Substitutions in a nanobody against FliI

A phenylalanine, next to a proline in a loop, is the landmark of this site on FliI, the flagellum-specific ATP synthase from Rhodospirillales. The binder is a nanobody. Every structure and binding effect described here is computed rather than measured.

Target sequence: MNTIEVGQRVKIPVHLLEAPFPDQVLAMIRCGTKDISGVIGKSEVLGLRGNKGFVAGEVLELKGDNVVLRVTKGLSAGTFSRSGKATLPLAWATENLALDDGA

Starting nanobody: QVQLVESGGGSVQAGGSLRLSCAASGSTSSILWIGWYRQAPGKQRELVAAITSNGEINYADFVKGRFTISRDNAKNTVYLQMNSLKPEDTAVYYCKATALDPRIPGTTVHYWGQGTQVTVSS

This is the structural model for those sequences.
């Protein structure tokens, strides 16, 4: 995306790995120095193709060199997090996020 | 490295209850989910219940409301409360953690406990 603005609905590219149950996937945002991951339902994945896809998010805040997104509850930094938020590098987000305009 | 220690197994009569514990230590912040598995003699190991790092819980269909998985974040311990036990639940119960592999970004590594025996008599 050329410009990230608060309130935008976005598609976040994810790498997909095996999860505990067959109706789930382990989704991973590979966004620089650390990966952000969580287990989500397969129905939460947009554009599923092989081991890749997208998850929906919403831009909540721009914070210095980072963007804070609302994400599906399973995709949070750190273990046992339940915030439903992910903090991503703004440079990465600018290059990798796409608008999710309801398609 | 993650280490897992199961406890709480034993013998009970049908209809009884047991509470299994899985204490995790080491690099526990890298854990993405913890699952309970069981293996009866001559059968393949099967997933019973799992809890994710964000607190999402799932059960195998055969549990049918009889078991409850929970966790205590302060103790890095996951529990399996097993009620209304049947002889068919007799098995070794294993705890498994799936964690991020810091050596190979984008991959996971699995850790297993040693197992705890559950025996349910008629």
């Amino acid at each position: 995306m050329n410009t990230i603005e608060v309130g935008q609905r976005v598609k976040i590219p994810v790498h997909l790995l095996e999860a505990p149950f067959p109706d789930q996937v382990l989704a991973m945002i590979r966004c620089g120095t650390k990966d952000i991951s969580g287990v989500i339902g397969k129905s939460e994945v947009l554009g599923l193709r092989g081991n890749k896809g997208f998850v929906a998010g919403e831009v909540l805040e721009l914070k210095g060199d980072n963007v804070v997104l609302r994400v599906t509850k399973g995709l949070s930094a750190g273990t046992f997090s339940r915030s439903g938020k992910a903090t991503l590098p703004l440079a990465w987000a600018t290059e990798n996020l796409a608008l999710d305009d309801g398609a | 490295q993650v280490q897992l220690v199961e406890s709480g197994g034993g013998s009970v009569q049908a209809g009884g209850s047991l509470r299994l514990s899985c204490a995790a230590s080491g690099s526990t912040s890298s854990i993405l989910w913890i699952g309970w598995y069981r293996q009866a003699p001559g059968k393949q190991r099967e997933l019973v219940a799992a809890i994710t790092s964000n607190g999402e819980i799932n059960y195998a269909d055969f549990v049918k409301g009889r078991f409850t998985i929970s966790r205590d974040n302060a103790k890095n311990t996951v529990y399996l409360q097993m009620n209304s036990l049947k002889p068919e639940d007799t098995a070794v119960y294993y705890c498994k953690a799936t964690a991020l592999d810091p050596r190979i970004p984008g991959t996971t590594v699995h850790y297993w406990g040693q197992g705890t025996q559950v025996t349910v008599s008629s």

Numbering runs sequentially along each chain, without an antibody scheme. Substitutions are always in the binder, and each candidate is compared with the reference, the best design so far.

Problem. In Tyr59→Ser/Gly106→Lys, the old tyrosine grazes target Phe21, and the glycine grazes target Leu17, Met28 and Arg30. Does this improve or worsen predicted binding?

Solution. Neither; it looks neutral, and the reference stays. Lys106 meets target His15 and Arg30, but repulsion from the arginine may cancel the benefit.

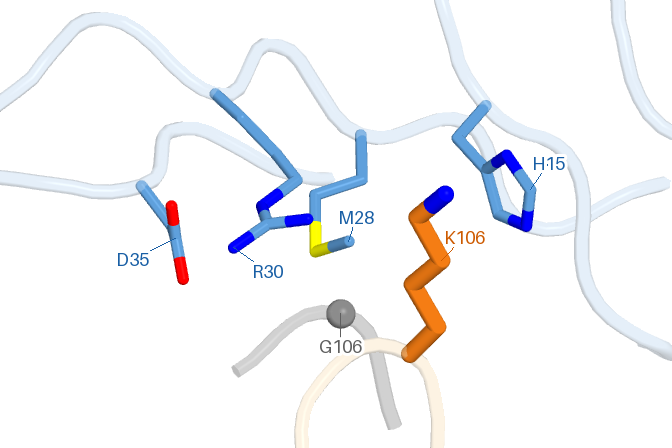
Gly106→Lys near target His15 and Arg30, with the old side chain gray, the new one orange and target residues blue. Throughout, dashed lines are the polar contacts of just the one model drawn; some don't hold up in repeat predictions, and the text doesn't count them.

Problem. In Asn58→Asp/Thr108→Asn, the old asparagine touches target Phe21 and hydrogen-bonds to Gln24, while the threonine brushes target Leu17 and Leu26. Is the predicted effect on affinity positive, negative or null?

Solution. Negative. No reliable pose emerges, perhaps because a negative charge suits the neighborhood of Phe21 poorly.

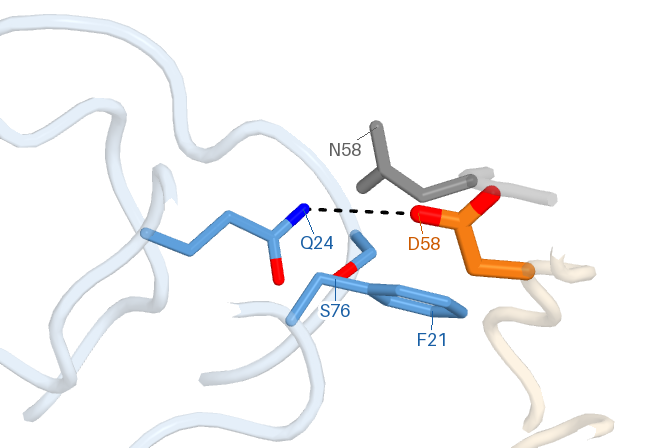
Asn58→Asp near target Phe21 and Gln24.

Problem. Trp33→Gln/Asn54→Glu replaces residues resting on target Pro20 and Gly74, respectively. Does the candidate gain or lose predicted affinity?

Solution. It loses heavily, and its placement is uncertain. Removing an aromatic face from the proline is a plausible cause, though Glu54 may contribute.

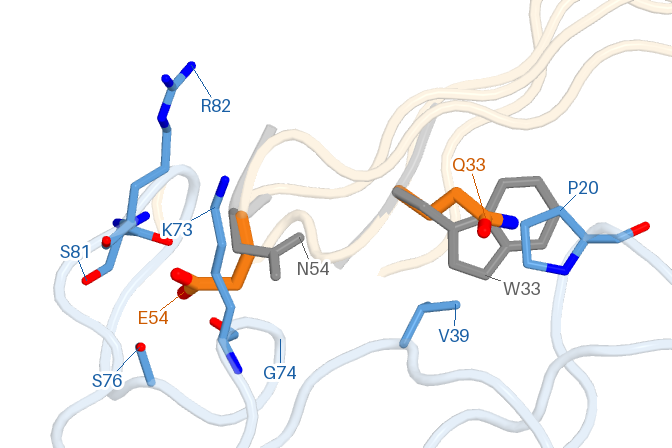
Trp33→Gln/Asn54→Glu laid onto the earlier pose, near target Pro20 and Gly74.

Problem. In Ser29→Gly/Leu32→Pro, the serine skims target Gly78 and Thr79, and the leucine lies against target Leu26. Is modelled binding better or worse?

Solution. Neither, so the reference stands. Both new residues keep the old contacts, suggesting that this pose asks little of either side chain.

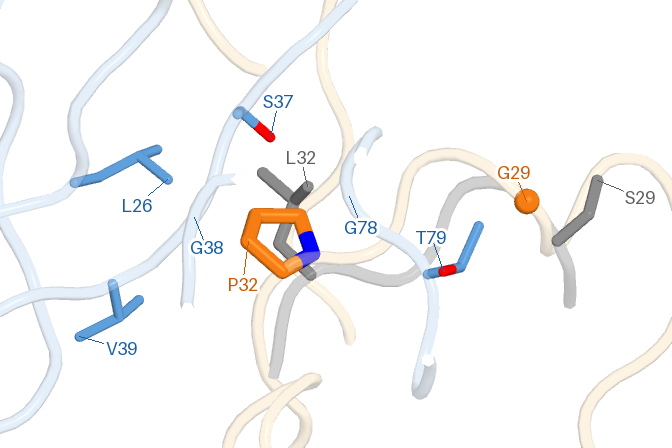
Ser29→Gly/Leu32→Pro near target Leu26, Gly78 and Thr79.

Problem. In Thr28→Gln/Asn54→Asp, the threonine grazes target Thr79 and the asparagine touches target Gly74. What is the predicted effect on affinity?

Solution. Essentially null, and neither is kept. Gln28 has no lasting contact, while Asp54 forms a salt bridge with target Arg82. Such pairs often barely repay the cost of shedding water.

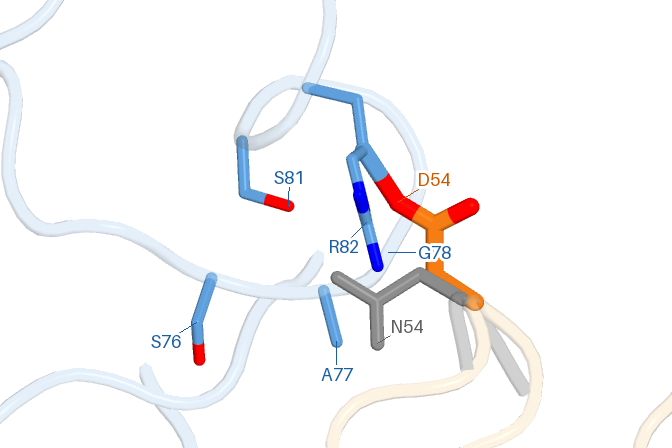
Asn54→Asp near target Arg82, with the old binder laid onto the new pose.

Problem. Asn58→Phe/Thr108→Asn replaces the binder's partner for target Phe21 and Gln24, along with its light touch on target Leu17 and Leu26. Is affinity expected to rise or fall?

Solution. It rises, and this becomes the reference. The pose shifts: Phe58 nestles among target Pro20, Phe21, Gln24 and Val39, and Asn108 meets target Leu17. Asn108 also appeared in the losing Asp58 candidate, so the phenylalanine separates those two results, probably by covering a largely nonpolar patch.

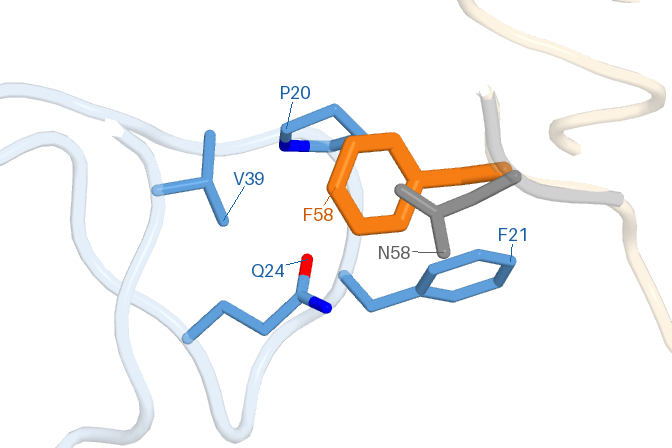
Asn58→Phe among target Pro20, Phe21, Gln24 and Val39, with the old binder laid onto the new pose.

Problem. In Leu32→Pro/Phe58→Tyr, the leucine contacts target Leu17 and Leu26, and the phenylalanine covers the patch around target Phe21. Does predicted binding improve or worsen?

Solution. It worsens greatly, with no dependable pose. Pro32 was tolerated earlier, which casts suspicion on burying the tyrosine hydroxyl, although the shifted pose may also be less forgiving of proline.

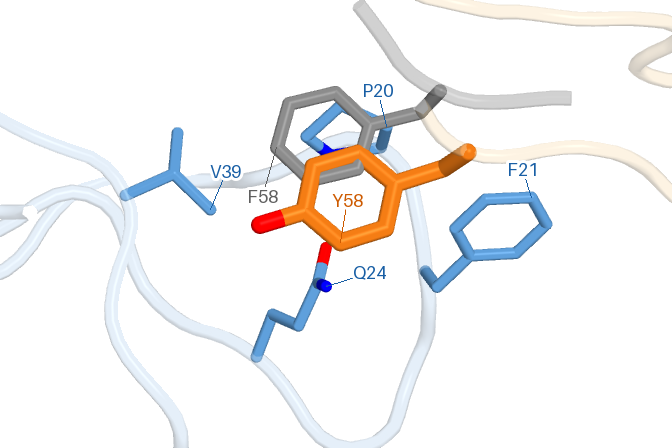
Phe58→Tyr near target Pro20, Phe21, Gln24 and Val39.

Problem. In Ile34→Thr/Thr98→Val, the isoleucine has no stable target contact and the threonine only brushes target Glu18. Is the computed effect positive, negative or null?

Solution. Positive, and both enter the reference. The new residues make no additional contacts, and binder Leu32 loosens its hold on target Leu26, so the contacts leave this gain unexplained.

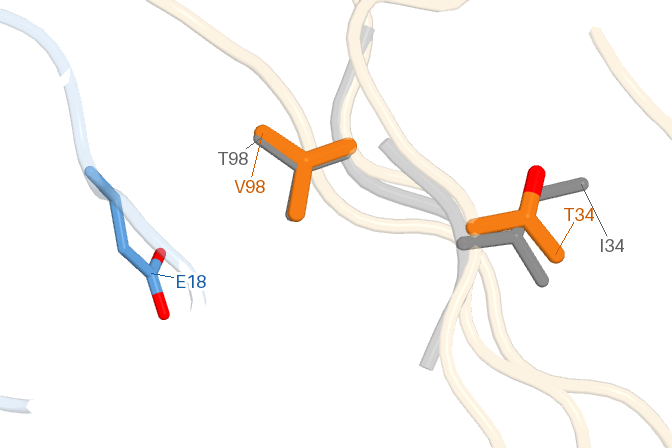
Ile34→Thr/Thr98→Val with target Glu18.

Problem. In Phe58→Gln/Leu100→Gln, the phenylalanine contacts target Phe21, Gln24 and Val39, and the leucine rests on target Met28. Does the candidate gain or lose predicted affinity?

Solution. It loses affinity. Gln58 hydrogen-bonds to target Gln24 but gives up Val39, while Gln100 keeps Met28 and bonds to target Asp35. The hydrogen bonds seem a poor trade for nonpolar burial.

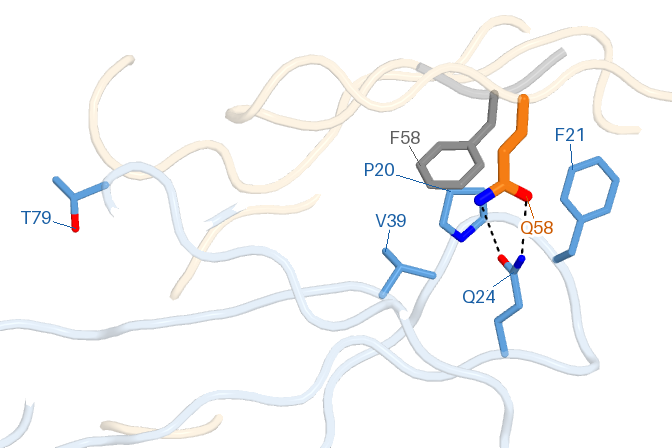
Phe58→Gln near target Phe21, Gln24 and Val39.

Problem. In Leu32→Met/Asn108→Tyr, the leucine skims target Leu17, Leu26 and Met28, and the asparagine touches target Leu17. Does this help or hurt modelled binding?

Solution. It hurts. Met32 settles against target Leu26 and Met28, and Tyr108 against target Leu17 and Glu18. The added contact does not account for the loss, though the tyrosine may be too bulky.

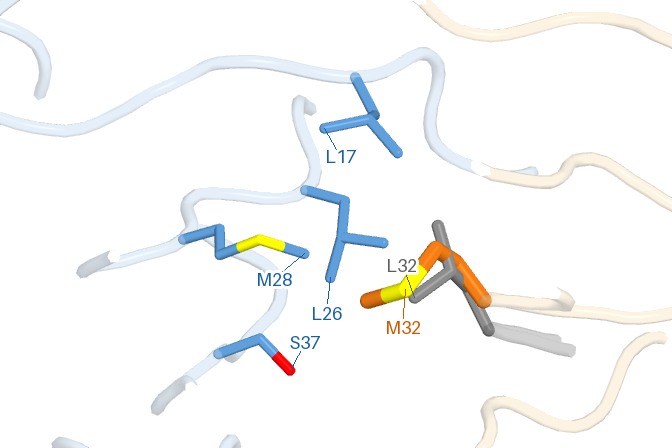
Leu32→Met near target Leu17, Leu26 and Met28.

Problem. In Ser53→Asn/His110→Asn, the serine has no persistent target contact and the histidine hydrogen-bonds to target Glu18. Which way does predicted affinity move, if at all?

Solution. Upward, giving a new reference. Asn53 stays clear of the target, and Asn110 keeps the Glu18 bond. Binder Asn108 gains a bond to the Glu18 backbone and Leu32 meets target Met28, although bonds to target Val39 and Asn51 disappear. A better fit around the glutamate may be responsible.

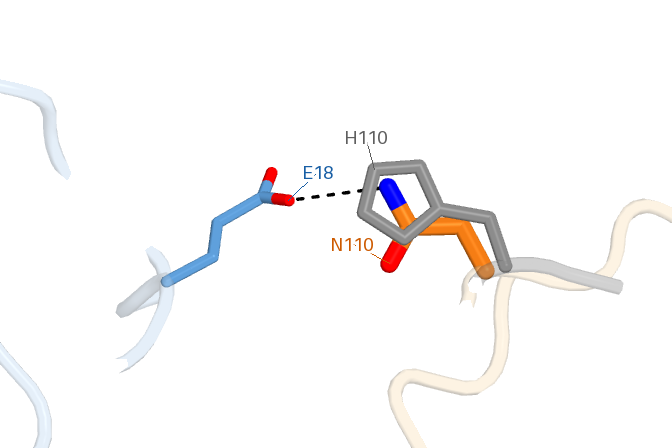
His110→Asn beside target Glu18.

Problem. In Leu100→Met/Asn108→Tyr, the leucine contacts target Met28, while the asparagine touches target Leu17 and bonds to the Glu18 backbone. Is predicted affinity gained or lost?

Solution. Much is lost. Met100 keeps Met28, but Tyr108 lies against Leu17 and Glu18 without the backbone bond, and binder Asn110 loses its Glu18 bond too. The ring probably disrupts this polar arrangement.

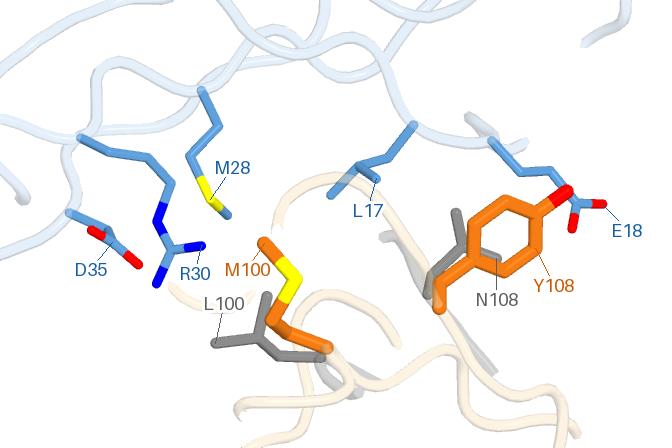
Leu100→Met/Asn108→Tyr near target Leu17, Glu18 and Met28.

Problem. In Leu32→Val/Trp33→Phe, the leucine touches target Met28, while the tryptophan spans target Glu18, Ala19 and Pro20 and bonds to the Glu18 backbone. Is computed binding better or worse?

Solution. Far worse. Val32 contacts target Leu26 instead, and Phe33 keeps only Ala19 and Pro20. Phenylalanine lacks the indole NH donor, which may matter, and binder Asn108 also loses its Glu18 bond.

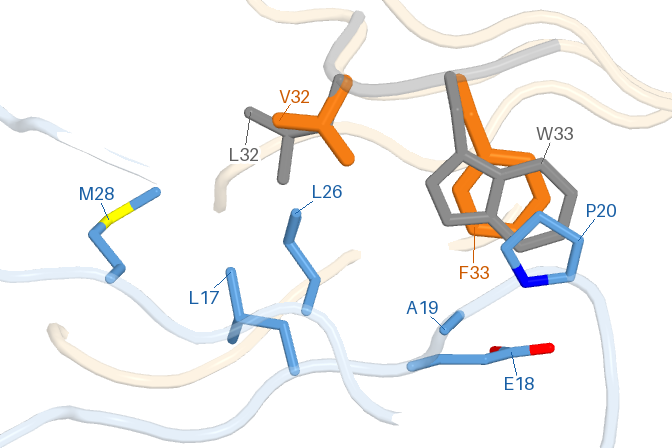
Leu32→Val/Trp33→Phe near target Glu18, Pro20, Leu26 and Met28.

Problem. In Leu100→Phe/Pro105→Phe, the leucine rests on target Met28 and the proline grazes target His15 and Arg30. Is the predicted effect positive, negative or null?

Solution. Negative. Phe100 keeps Met28 and Phe105 leans on Arg30. These contacts offer no clear cause, but losing proline may loosen the binder's CDR3 loop.

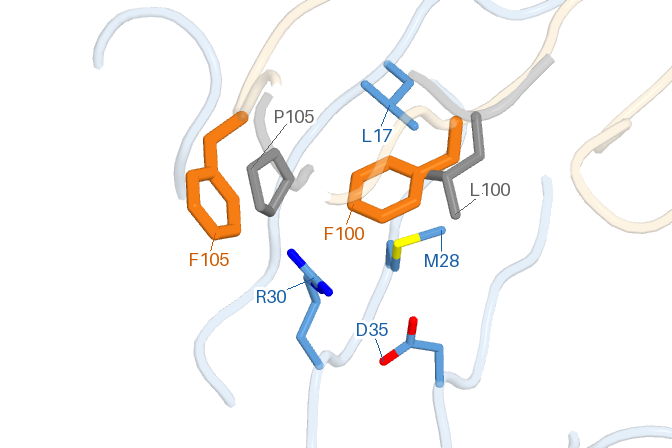
Leu100→Phe/Pro105→Phe near target Met28 and Arg30.

Problem. Trp33→Tyr/Gly55→Phe replaces the ring that covers target Glu18 through Pro20 and bonds to the backbone there, plus a glycine without lasting target contact. Is affinity expected to rise or fall?

Solution. It falls sharply. Tyr33 covers the same residues without the bond, and Phe55 just reaches target Arg82. Binder Asn108 and Asn110 lose their Glu18 bonds, suggesting that tryptophan helps align its neighbors, though replacing the glycine could also distort CDR2.

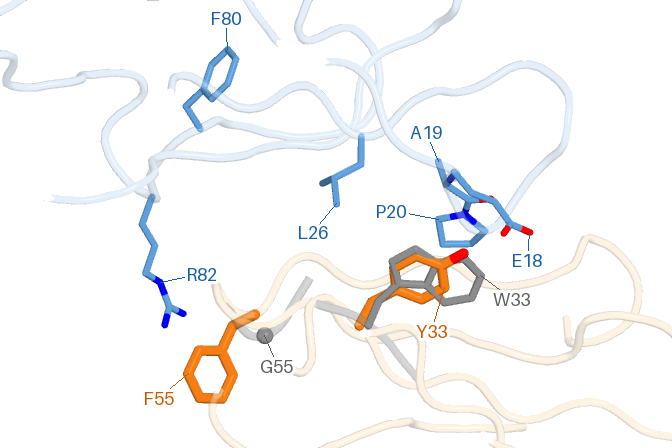
Trp33→Tyr/Gly55→Phe near target Glu18, Pro20 and Arg82.

Problem. In Ala50→Val/Gly106→Ala, the alanine sits against target Pro20, and the glycine skims target His15 through Leu17, Arg30 and Asn51. Does modelled binding improve or worsen?

Solution. It worsens greatly. Val50 keeps Pro20 and Ala106 meets His15, but binder Phe58 leaves Pro20, Leu32 leaves target Met28, and Asn108 loses its backbone bond. Position 106 accepted lysine in the earlier pose, so crowding by valine is the likelier, though unproven, cause.

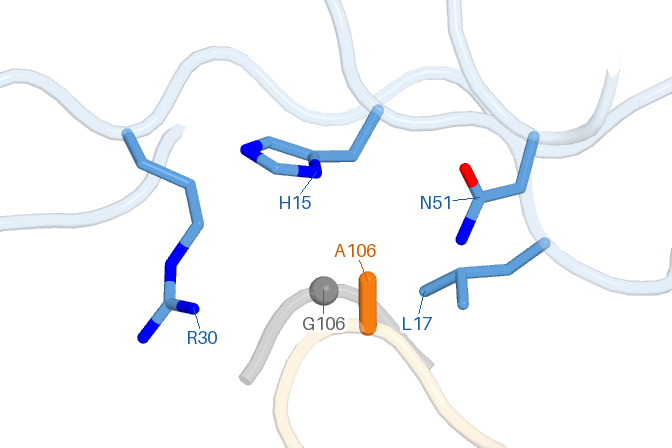
Gly106→Ala near target His15, Leu17, Arg30 and Asn51.

Problem. In Gly55→Arg/Glu56→Val, the glycine has no steady partner and the glutamate brushes target Val39. What is the predicted effect on affinity?

Solution. About null, so the reference stays. Arg55 finds no partner and Val56 only grazes target Gly78, suggesting that both lie at the margin.

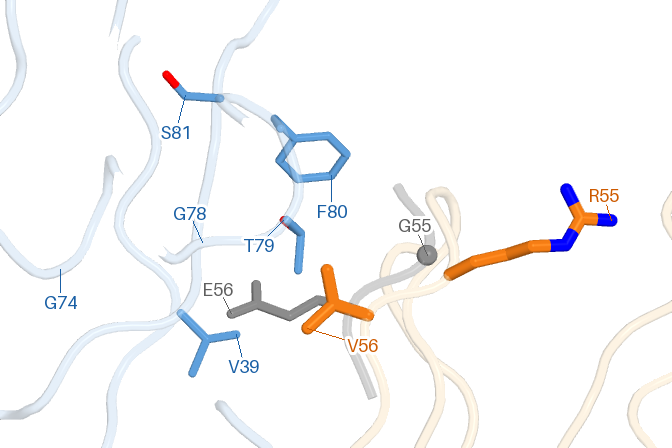
Gly55→Arg/Glu56→Val near target Val39 and Gly78.

Problem. Trp33→Asn/Phe58→Trp replaces the ring along target Glu18 through Pro20 and the ring among target Pro20, Phe21, Gln24 and Val39. Does the candidate gain or lose predicted affinity?

Solution. It loses heavily, and no trustworthy pose remains. Asn33 may be too small and Trp58 too large, but their effects cannot be separated.

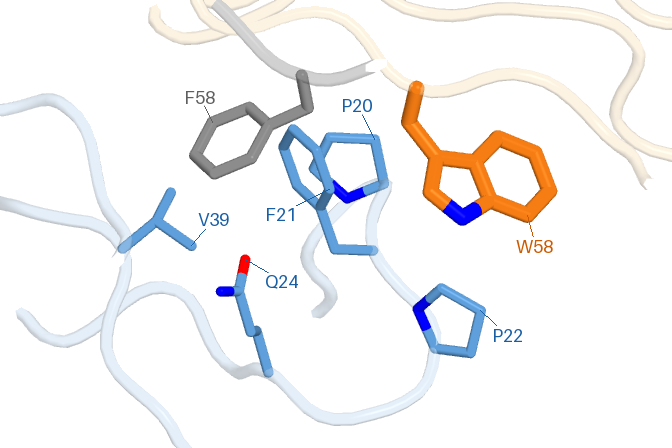
Phe58→Trp near target Pro20, Phe21, Gln24 and Val39.

The best design carries Ile34→Thr/Ser53→Asn/Asn58→Phe/Thr98→Val/Thr108→Asn/His110→Asn. It is predicted to bind far better than the start, with moderate confidence in its interface.

Final nanobody: QVQLVESGGGSVQAGGSLRLSCAASGSTSSILWTGWYRQAPGKQRELVAAITNNGEIFYADFVKGRFTISRDNAKNTVYLQMNSLKPEDTAVYYCKAVALDPRIPGTNVNYWGQGTQVTVSS

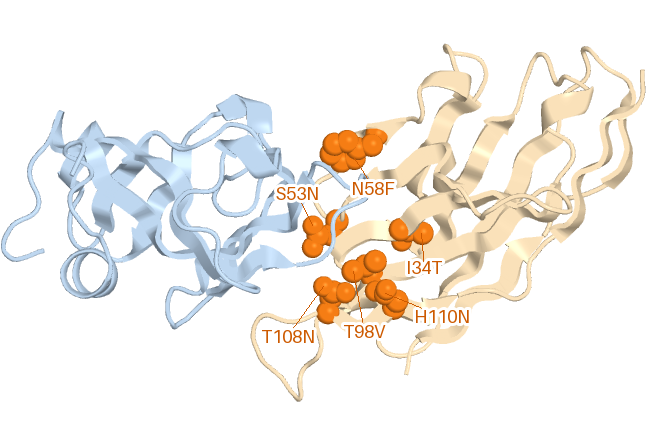
The final complex, with the target pale blue, the binder pale orange and side chains that differ from the start as orange spheres.

The predictions favor a close nonpolar fit around target Pro20 and Phe21, supplied by binder Trp33, Leu47, a small Ala50 and Phe58. At target Glu18 they favor well-placed polar groups: Trp33 and Asn108 bond to its backbone, Asn110 adds a hydrogen bond, and binder Lys96 forms a salt bridge. Leucines at binder positions 32 and 100 cover target Met28.

Substitutions came in pairs, so individual blame is uncertain. Still, the predictions argue against replacing Trp33, putting polar or larger side chains at binder position 58, or adding bulk at 50 or 108. New charges near target Arg30 and Arg82 bring no evident predicted gain.